Student: The target is an ACT domain-containing protein from Thermoplasmata: MMLQPTCHLKEVAPQMNWGVVEIVPVDASMPGILASVSSIIAKAKISIRQAIVDDFRLSKEPRLFIVTEKPLPGSMISRIRQSKGVKAVISY

The starting nanobody, numbered sequentially along its chain, is: QVQLQESGGGLVQPGGSLRLSCAASGSVSSNAIMGWYRQAPGKQREPVAISLSSDNTDYAEPVKGRFTISRDNAQNKVYLQMNSLKPEDTAVYYCWLYQFSQRRASWGQGTQVTVSS

Structure prediction before any mutation:
């Protein structure tokens, strides 16, 4: 499988009861995507444990990663996916 | 590619303490997740302690209050202080690192911890 790094995080997140979302922006240099996504999560009163933004100068497909204290509901994943500037959302 | 090397394992009596060390070689981001897994004979590998950052840590329930993870980002090391050890802590302990931007996990070769009288 060519998914070993991604598969490994899939193993860790459920064992620790984390939510992990990987957000693919339409344009990684566009500001405000992290703020929009974190607002959606905060309104549900779910704490963000870590947020990591790829350096778009070092990656051909930079991502935003958000680790939350617990898994995100499917309805919230849908709202994040509908956010302006979001091309795709991968949840674990 | 980051390579990880554990040290500090050994045989200890119940109630004793050990400190595991893990040295990372290569380029490690300060926002990498670092941590420890363990695998006892005949069991699945399970997480023990994870550091999302120096002050952002999480522990598996059986080790809460007894184990402390810490990291030295300047030397690219992560540590596991194990106190009040019990026979059920007997396992091979693996250092582990995940880098989000590279989507790459790295594992050490493991160090044996045996808690027995």
């Amino acid at each position: 499988m060519m998914l070993q790094p991604t598969c490994h995080l899939k193993e860790v997140a459920p064992q620790m009861n984390w939510g992990v979302v990987e957000i693919v922006p339409v344009d990684a240099s566009m500001p405000g995507i992290l703020a929009s996504v974190s607002s959606i999560i905060a309104k549900a009163k779910i704490s963000i444990r870590q947020a990591i933004v790829d350096d778009f100068r070092l990656s051909k497909e930079p991502r935003l990663f958000i680790v939350t204290e617990k898994p995100l509901p499917g309805s919230m994943i849908s709202r994040i996916r509908q956010s302006k500037g979001v091309k795709a959302v991968i949840s674990y | 590619q980051v390579q990880l090397q554990e040290s500090g394992g050994g045989l200890v009596q119940p109630g004793g303490s050990l400190r595991l060390s893990c040295a990372a070689s290569g380029s490690v981001s300060s926002n990498a997740i670092m941590g420890w897994y363990r695998q006892a004979p005949g069991k699945q590998r399970e997480p023990v302690a994870i550091s999302l950052s120096s002050d952002n840590t999480d522990y598996a329930e059986p080790v809460k209050g007894r184990f402390t993870i810490s990291r030295d980002n300047a030397q690219n090391k992560v540590y596991l202080q194990m106190n009040s050890l019990k026979p059920e802590d007997t396992a091979v302990y693996y250092c582990w690192l995940y880098q989000f931007s590279q989507r790459r996990a790295s594992w050490g070769q493991g160090t044996q911890v045996t808690v027995s009288s």

Tutor: Every structure and binding outcome discussed here is a computational prediction, not a measurement.

Student: What does R104S, in the binder's CDR3, do?

Tutor: Computed binding goes up, and this mutant becomes the template, the design that further mutations build on. R104 only grazes target P5, and serine makes no stable contact. Shedding a long, charged side chain with little to do may help, but the contacts offer no clear reason.

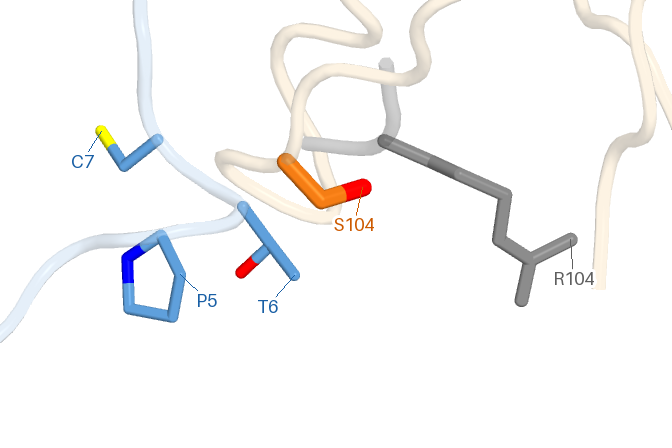
R104S near target P5, T6 and C7, with the old side chain gray, the new one orange and target residues blue. Here and below, any dashes link polar atoms that lie close in one sampled model; only those that persist from model to model count as bonds in the text.

Student: And F100E with S104A, both in CDR3?

Tutor: Computed binding drops sharply. In the template, F100 sits against a hydrophobic patch of target L9, I52, F65 and V67, while S104 has no steady partner. The mutant cannot be placed reliably. Burying a charge in that patch is the likely cost, though the two mutations are not separated.

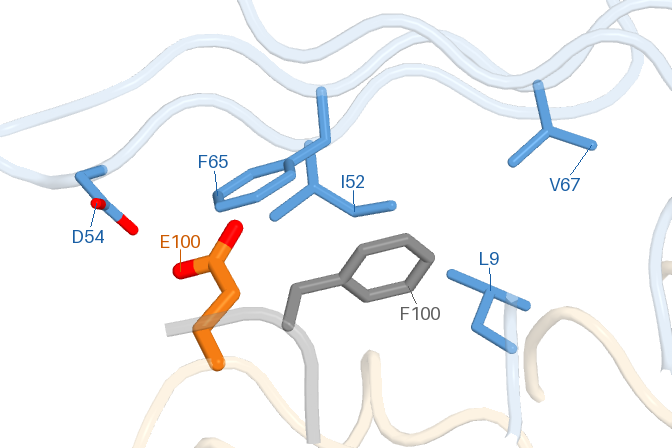
F100E overlaid on the template's pose, near target L9, I52, F65 and V67.

Student: What about D58W in CDR2 together with F100W?

Tutor: Computed binding is about level, so the template stays. W58 lies against target M16 and W18, giving up aspartate's salt bridge to R49 and hydrogen bond to W18. W100 keeps the hydrophobic patch and also reaches target V20. Added packing may offset lost polar bonds.

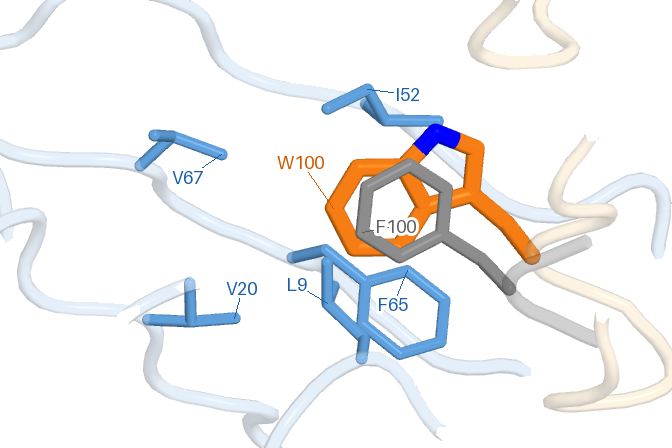
F100W among target L9, V20, I52, F65 and V67.

Student: How does F100K fare?

Tutor: It lowers computed binding, and no dependable pose emerges. Lysine has a hydrocarbon stem, but its charged tip probably suits the nonpolar patch less well than a ring does.

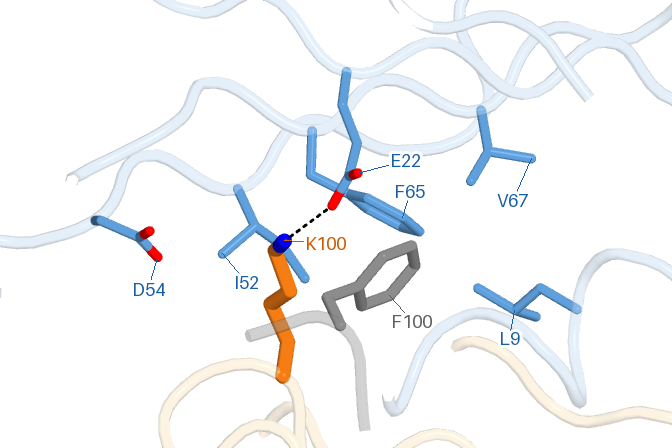
F100K near target L9, E22, I52, F65 and V67.

Student: What happens with A105T in CDR3?

Tutor: Computed binding hardly moves, and alanine stays. A105 just brushes target T6, C7 and H8. Threonine rests against H8 and hydrogen-bonds to the target's P5 backbone, so extra contacts need not bring a net gain.

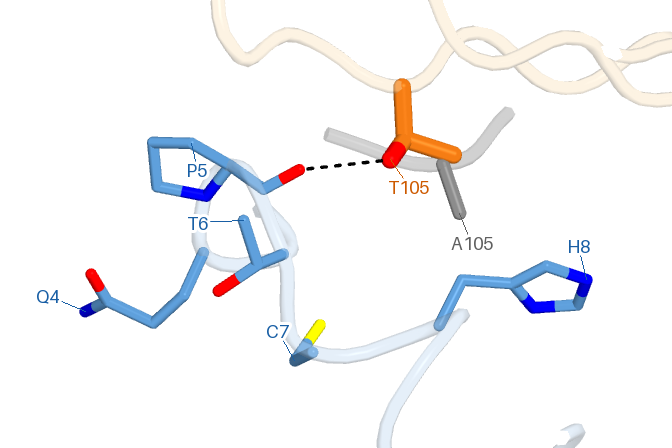
A105T beside target residues Q4 through H8.

Student: Suppose D58E is paired with Y98F, in CDR3?

Tutor: Computed binding goes down, and the pose is uncertain. The template's D58 bonds with target R49 and W18, while Y98 leans on target L9. Both mutations look conservative, one lengthening an acid and one removing a hydroxyl, and either could be responsible.

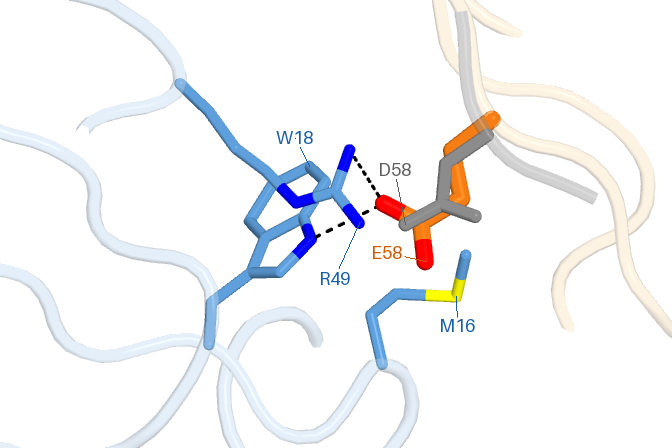
D58E near target M16, W18 and R49.

Student: And R103I in CDR3?

Tutor: Computed binding falls. R103 forms a salt bridge with target E22 and lies against target R63 despite their like charges. The mutant has no trustworthy pose, but isoleucine cannot pair with E22, which suggests the bridge outweighs the repulsion.

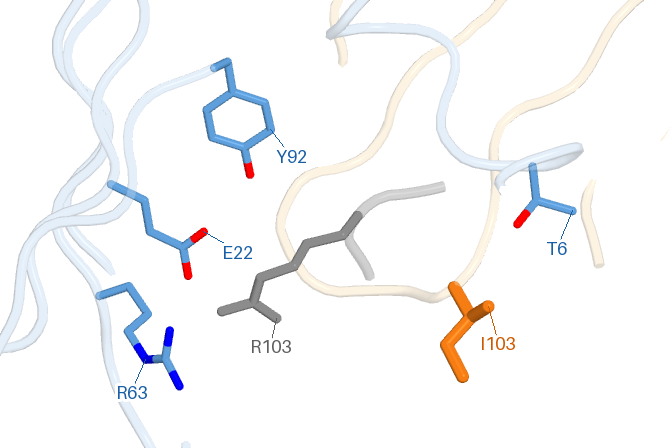
R103I overlaid on the template's pose, near target E22 and R63.

Student: What does A105H do?

Tutor: It leaves computed binding essentially unchanged and is not kept. Histidine presses on target C7 and H8, which alanine only skims. The position seems to have room for a larger residue without rewarding it.

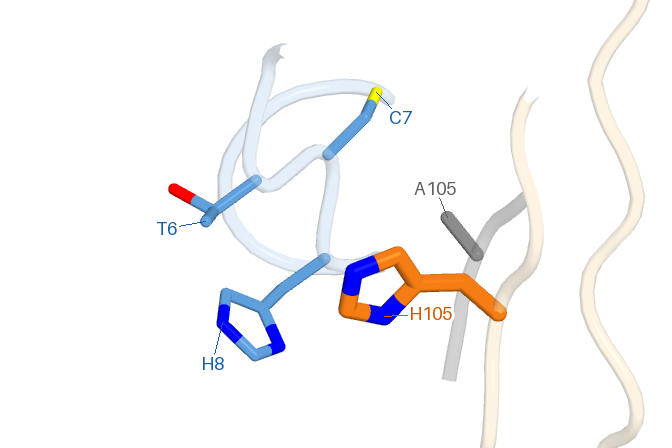
A105H beside target T6, C7 and H8.

Student: How about R103L with A105V?

Tutor: Computed binding falls steeply, with no credible placement of the binder. Leucine removes the charge that pairs with target E22. Since position 105 tolerates threonine and histidine, R103L is the likelier cause, although valine may contribute.

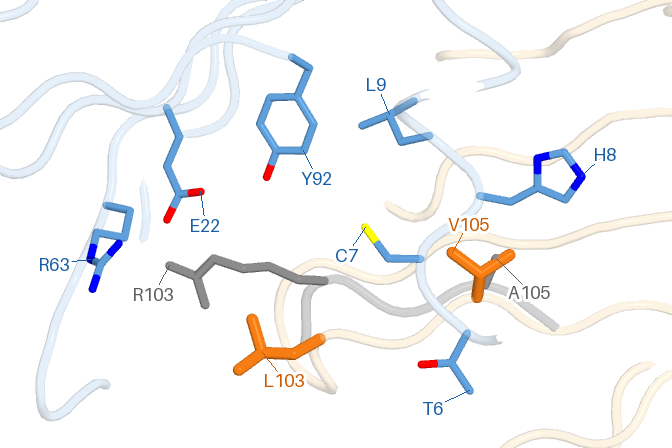
R103L and A105V overlaid on the template's pose, near target H8, E22 and R63.

Student: What comes of Y98L?

Tutor: Computed binding goes up greatly, making this the new template. Leucine contacts target L9 as tyrosine does, but the binder shifts. Its L4 gains a backbone hydrogen bond to target Q4, and its I33 and Y37 settle against target W18 and M16, respectively. Some contacts go, including binder T57's backbone bond to target R49. The smaller side chain may let the whole interface seat better.

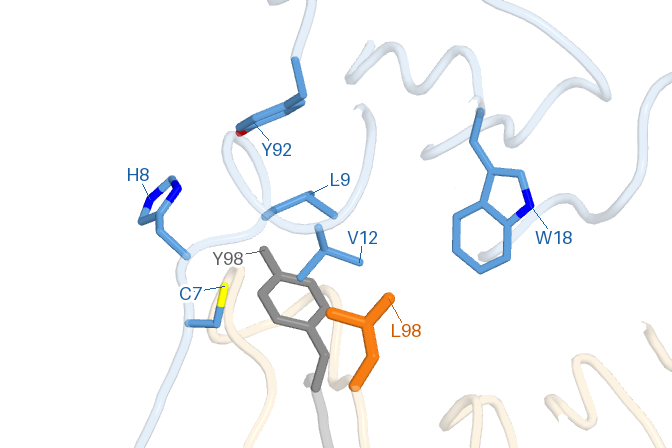
Y98L near target H8, L9, V12 and W18.

Student: And F100V on that template?

Tutor: That brings a large drop in computed binding. Valine still touches target I52 and F65 but loses L9 and V67, and the pose moves. Being hydrophobic is apparently not enough: the side chain must also span the patch.

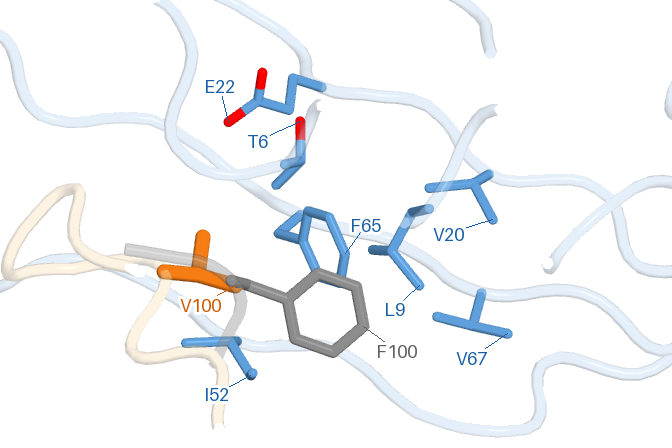
F100V near target L9, I52, F65 and V67.

Student: What about N56D in CDR2 with S101N in CDR3?

Tutor: Computed binding rises, and both mutations join the template. N56 hydrogen-bonds to the side chain and backbone of target R49, whereas D56 forms a salt bridge with it. Position 101 only grazes target D54 either way. The charge pair is a plausible explanation, but this mutant does not isolate it.

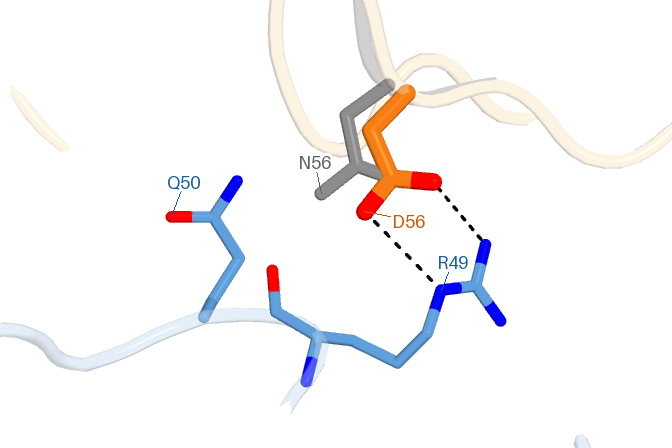
N56D beside target R49 and Q50.

Student: How does D56F with R103Y turn out?

Tutor: Computed binding plunges, and the pose is unresolved. Neutral rings replace the charges that pair with target R49 and E22. In this template R103 also lies against target L9 and F65, so packing may suffer too.

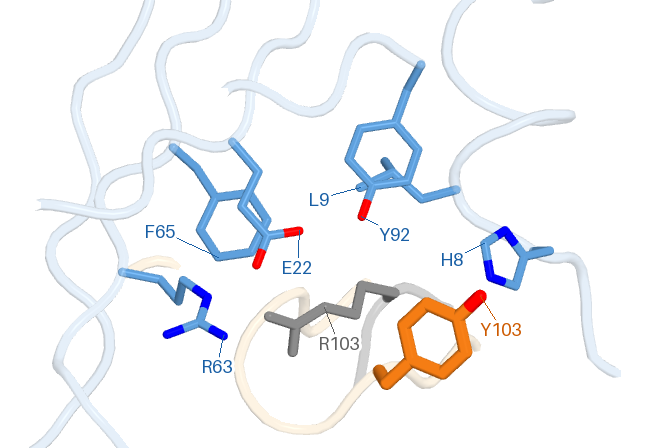
R103Y overlaid on the template's pose, near target L9, E22, R63 and F65.

Student: And Q102T in CDR3?

Tutor: Computed binding holds steady, and the template keeps glutamine. Neither residue makes a lasting contact with the target, which fits the lack of effect.

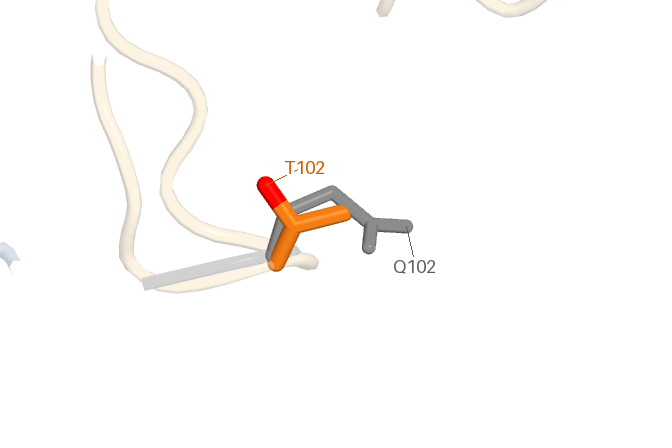
Q102T, with no target residue close enough to draw.

Student: What follows from D56S with N101G?

Tutor: Computed binding goes down a long way. Serine hydrogen-bonds to target R49 in place of the salt bridge, while G101 only skims target D54 and F56. The lost charge could matter, as could glycine loosening CDR3.

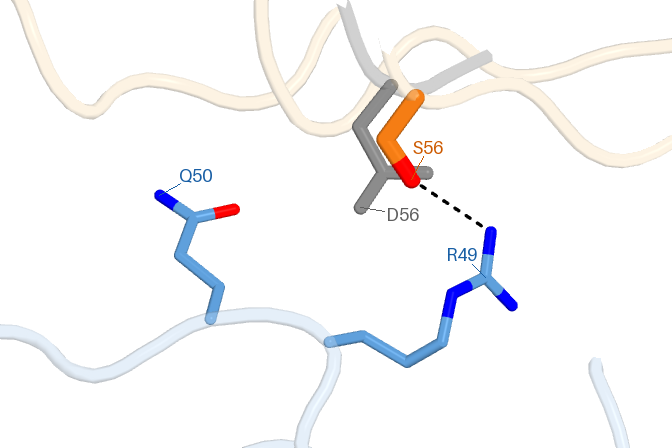
D56S beside target R49 and Q50.

Student: Suppose D56E comes with F100W?

Tutor: There is a steep fall in computed binding, which the contacts do not explain. E56 retains the salt bridge to target R49, and W100 covers the same patch plus target V20. F100W also appears in the earlier neutral pair, so the longer acid is a suspect, but that pair has a different template.

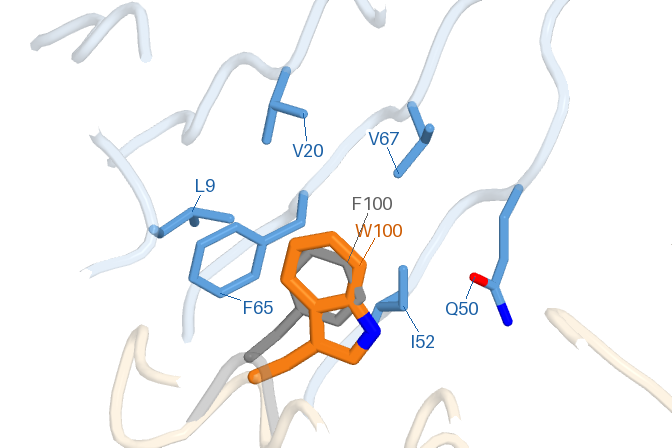
F100W near target L9, V20, I52, F65 and V67.

Student: What does L52Y in CDR2 do?

Tutor: It sends computed binding far down. Binder L52 nestles against target W18, R49 and Q50, with a backbone hydrogen bond to Q50. The mutant yields no reliable pose; tyrosine may be too bulky for that space.

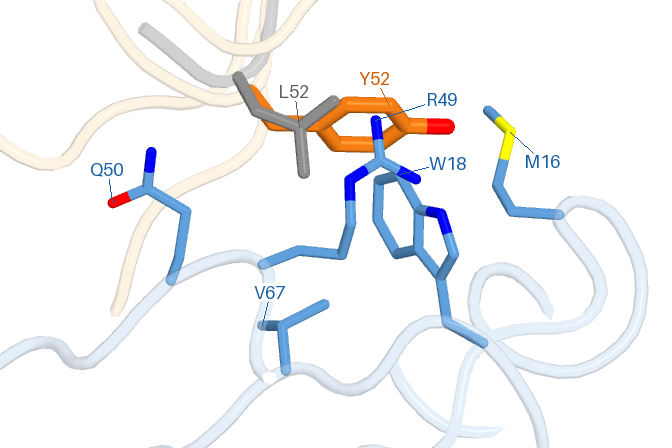
L52Y overlaid on the template's pose, near target W18, R49 and Q50.

Student: And D56H?

Tutor: Computed binding drops heavily. Histidine touches and hydrogen-bonds to target R49, but the salt bridge is gone, and binder L52 loses target W18. New hydrogen bonds from binder N31 and S53 to target Q50 apparently do not compensate. As a single mutation, this supports the value of aspartate here.

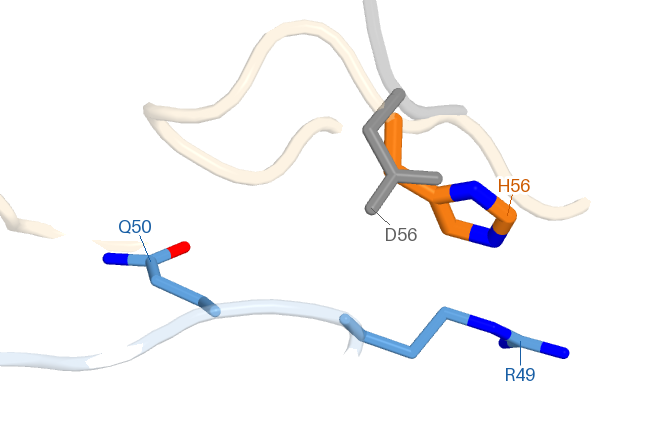
D56H beside target R49 and Q50.

Student: Which design comes out best overall?

Tutor: The one carrying N56D, Y98L, S101N and R104S, with computed binding far above the start and a confidently predicted interface. Its sequence is: QVQLQESGGGLVQPGGSLRLSCAASGSVSSNAIMGWYRQAPGKQREPVAISLSSDDTDYAEPVKGRFTISRDNAQNKVYLQMNSLKPEDTAVYYCWLLQFNQRSASWGQGTQVTVSS

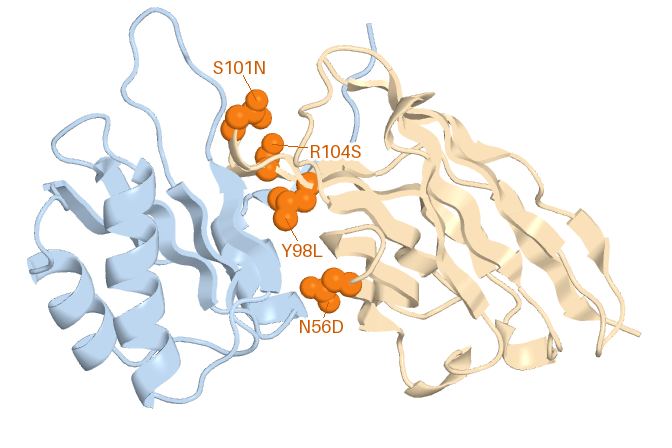
The final complex, with the target pale blue, the binder pale orange and side chains that differ from the start as orange spheres.

Student: So what does this target want from a binder?

Tutor: The predictions favor a hydrophobic center flanked by charge pairs. In CDR3, that means phenylalanine at 100 spanning target L9, I52, F65 and V67, leucine rather than tyrosine at 98, and arginine at 103 facing target E22. In CDR2, they favor leucine at 52 against target W18, and aspartates at 56 and 58 paired with target R49, with firmer evidence for 56. In the final model, binder R103, A105 and W107 also make backbone hydrogen bonds to target L9, C7 and P5, respectively.

Serine is preferred to arginine at binder position 104, while 102 and 105 tolerate the single mutations tried. The predictions argue against a charged or small residue at 100, a bulky ring at 52, and giving up the charge at 56 or 103.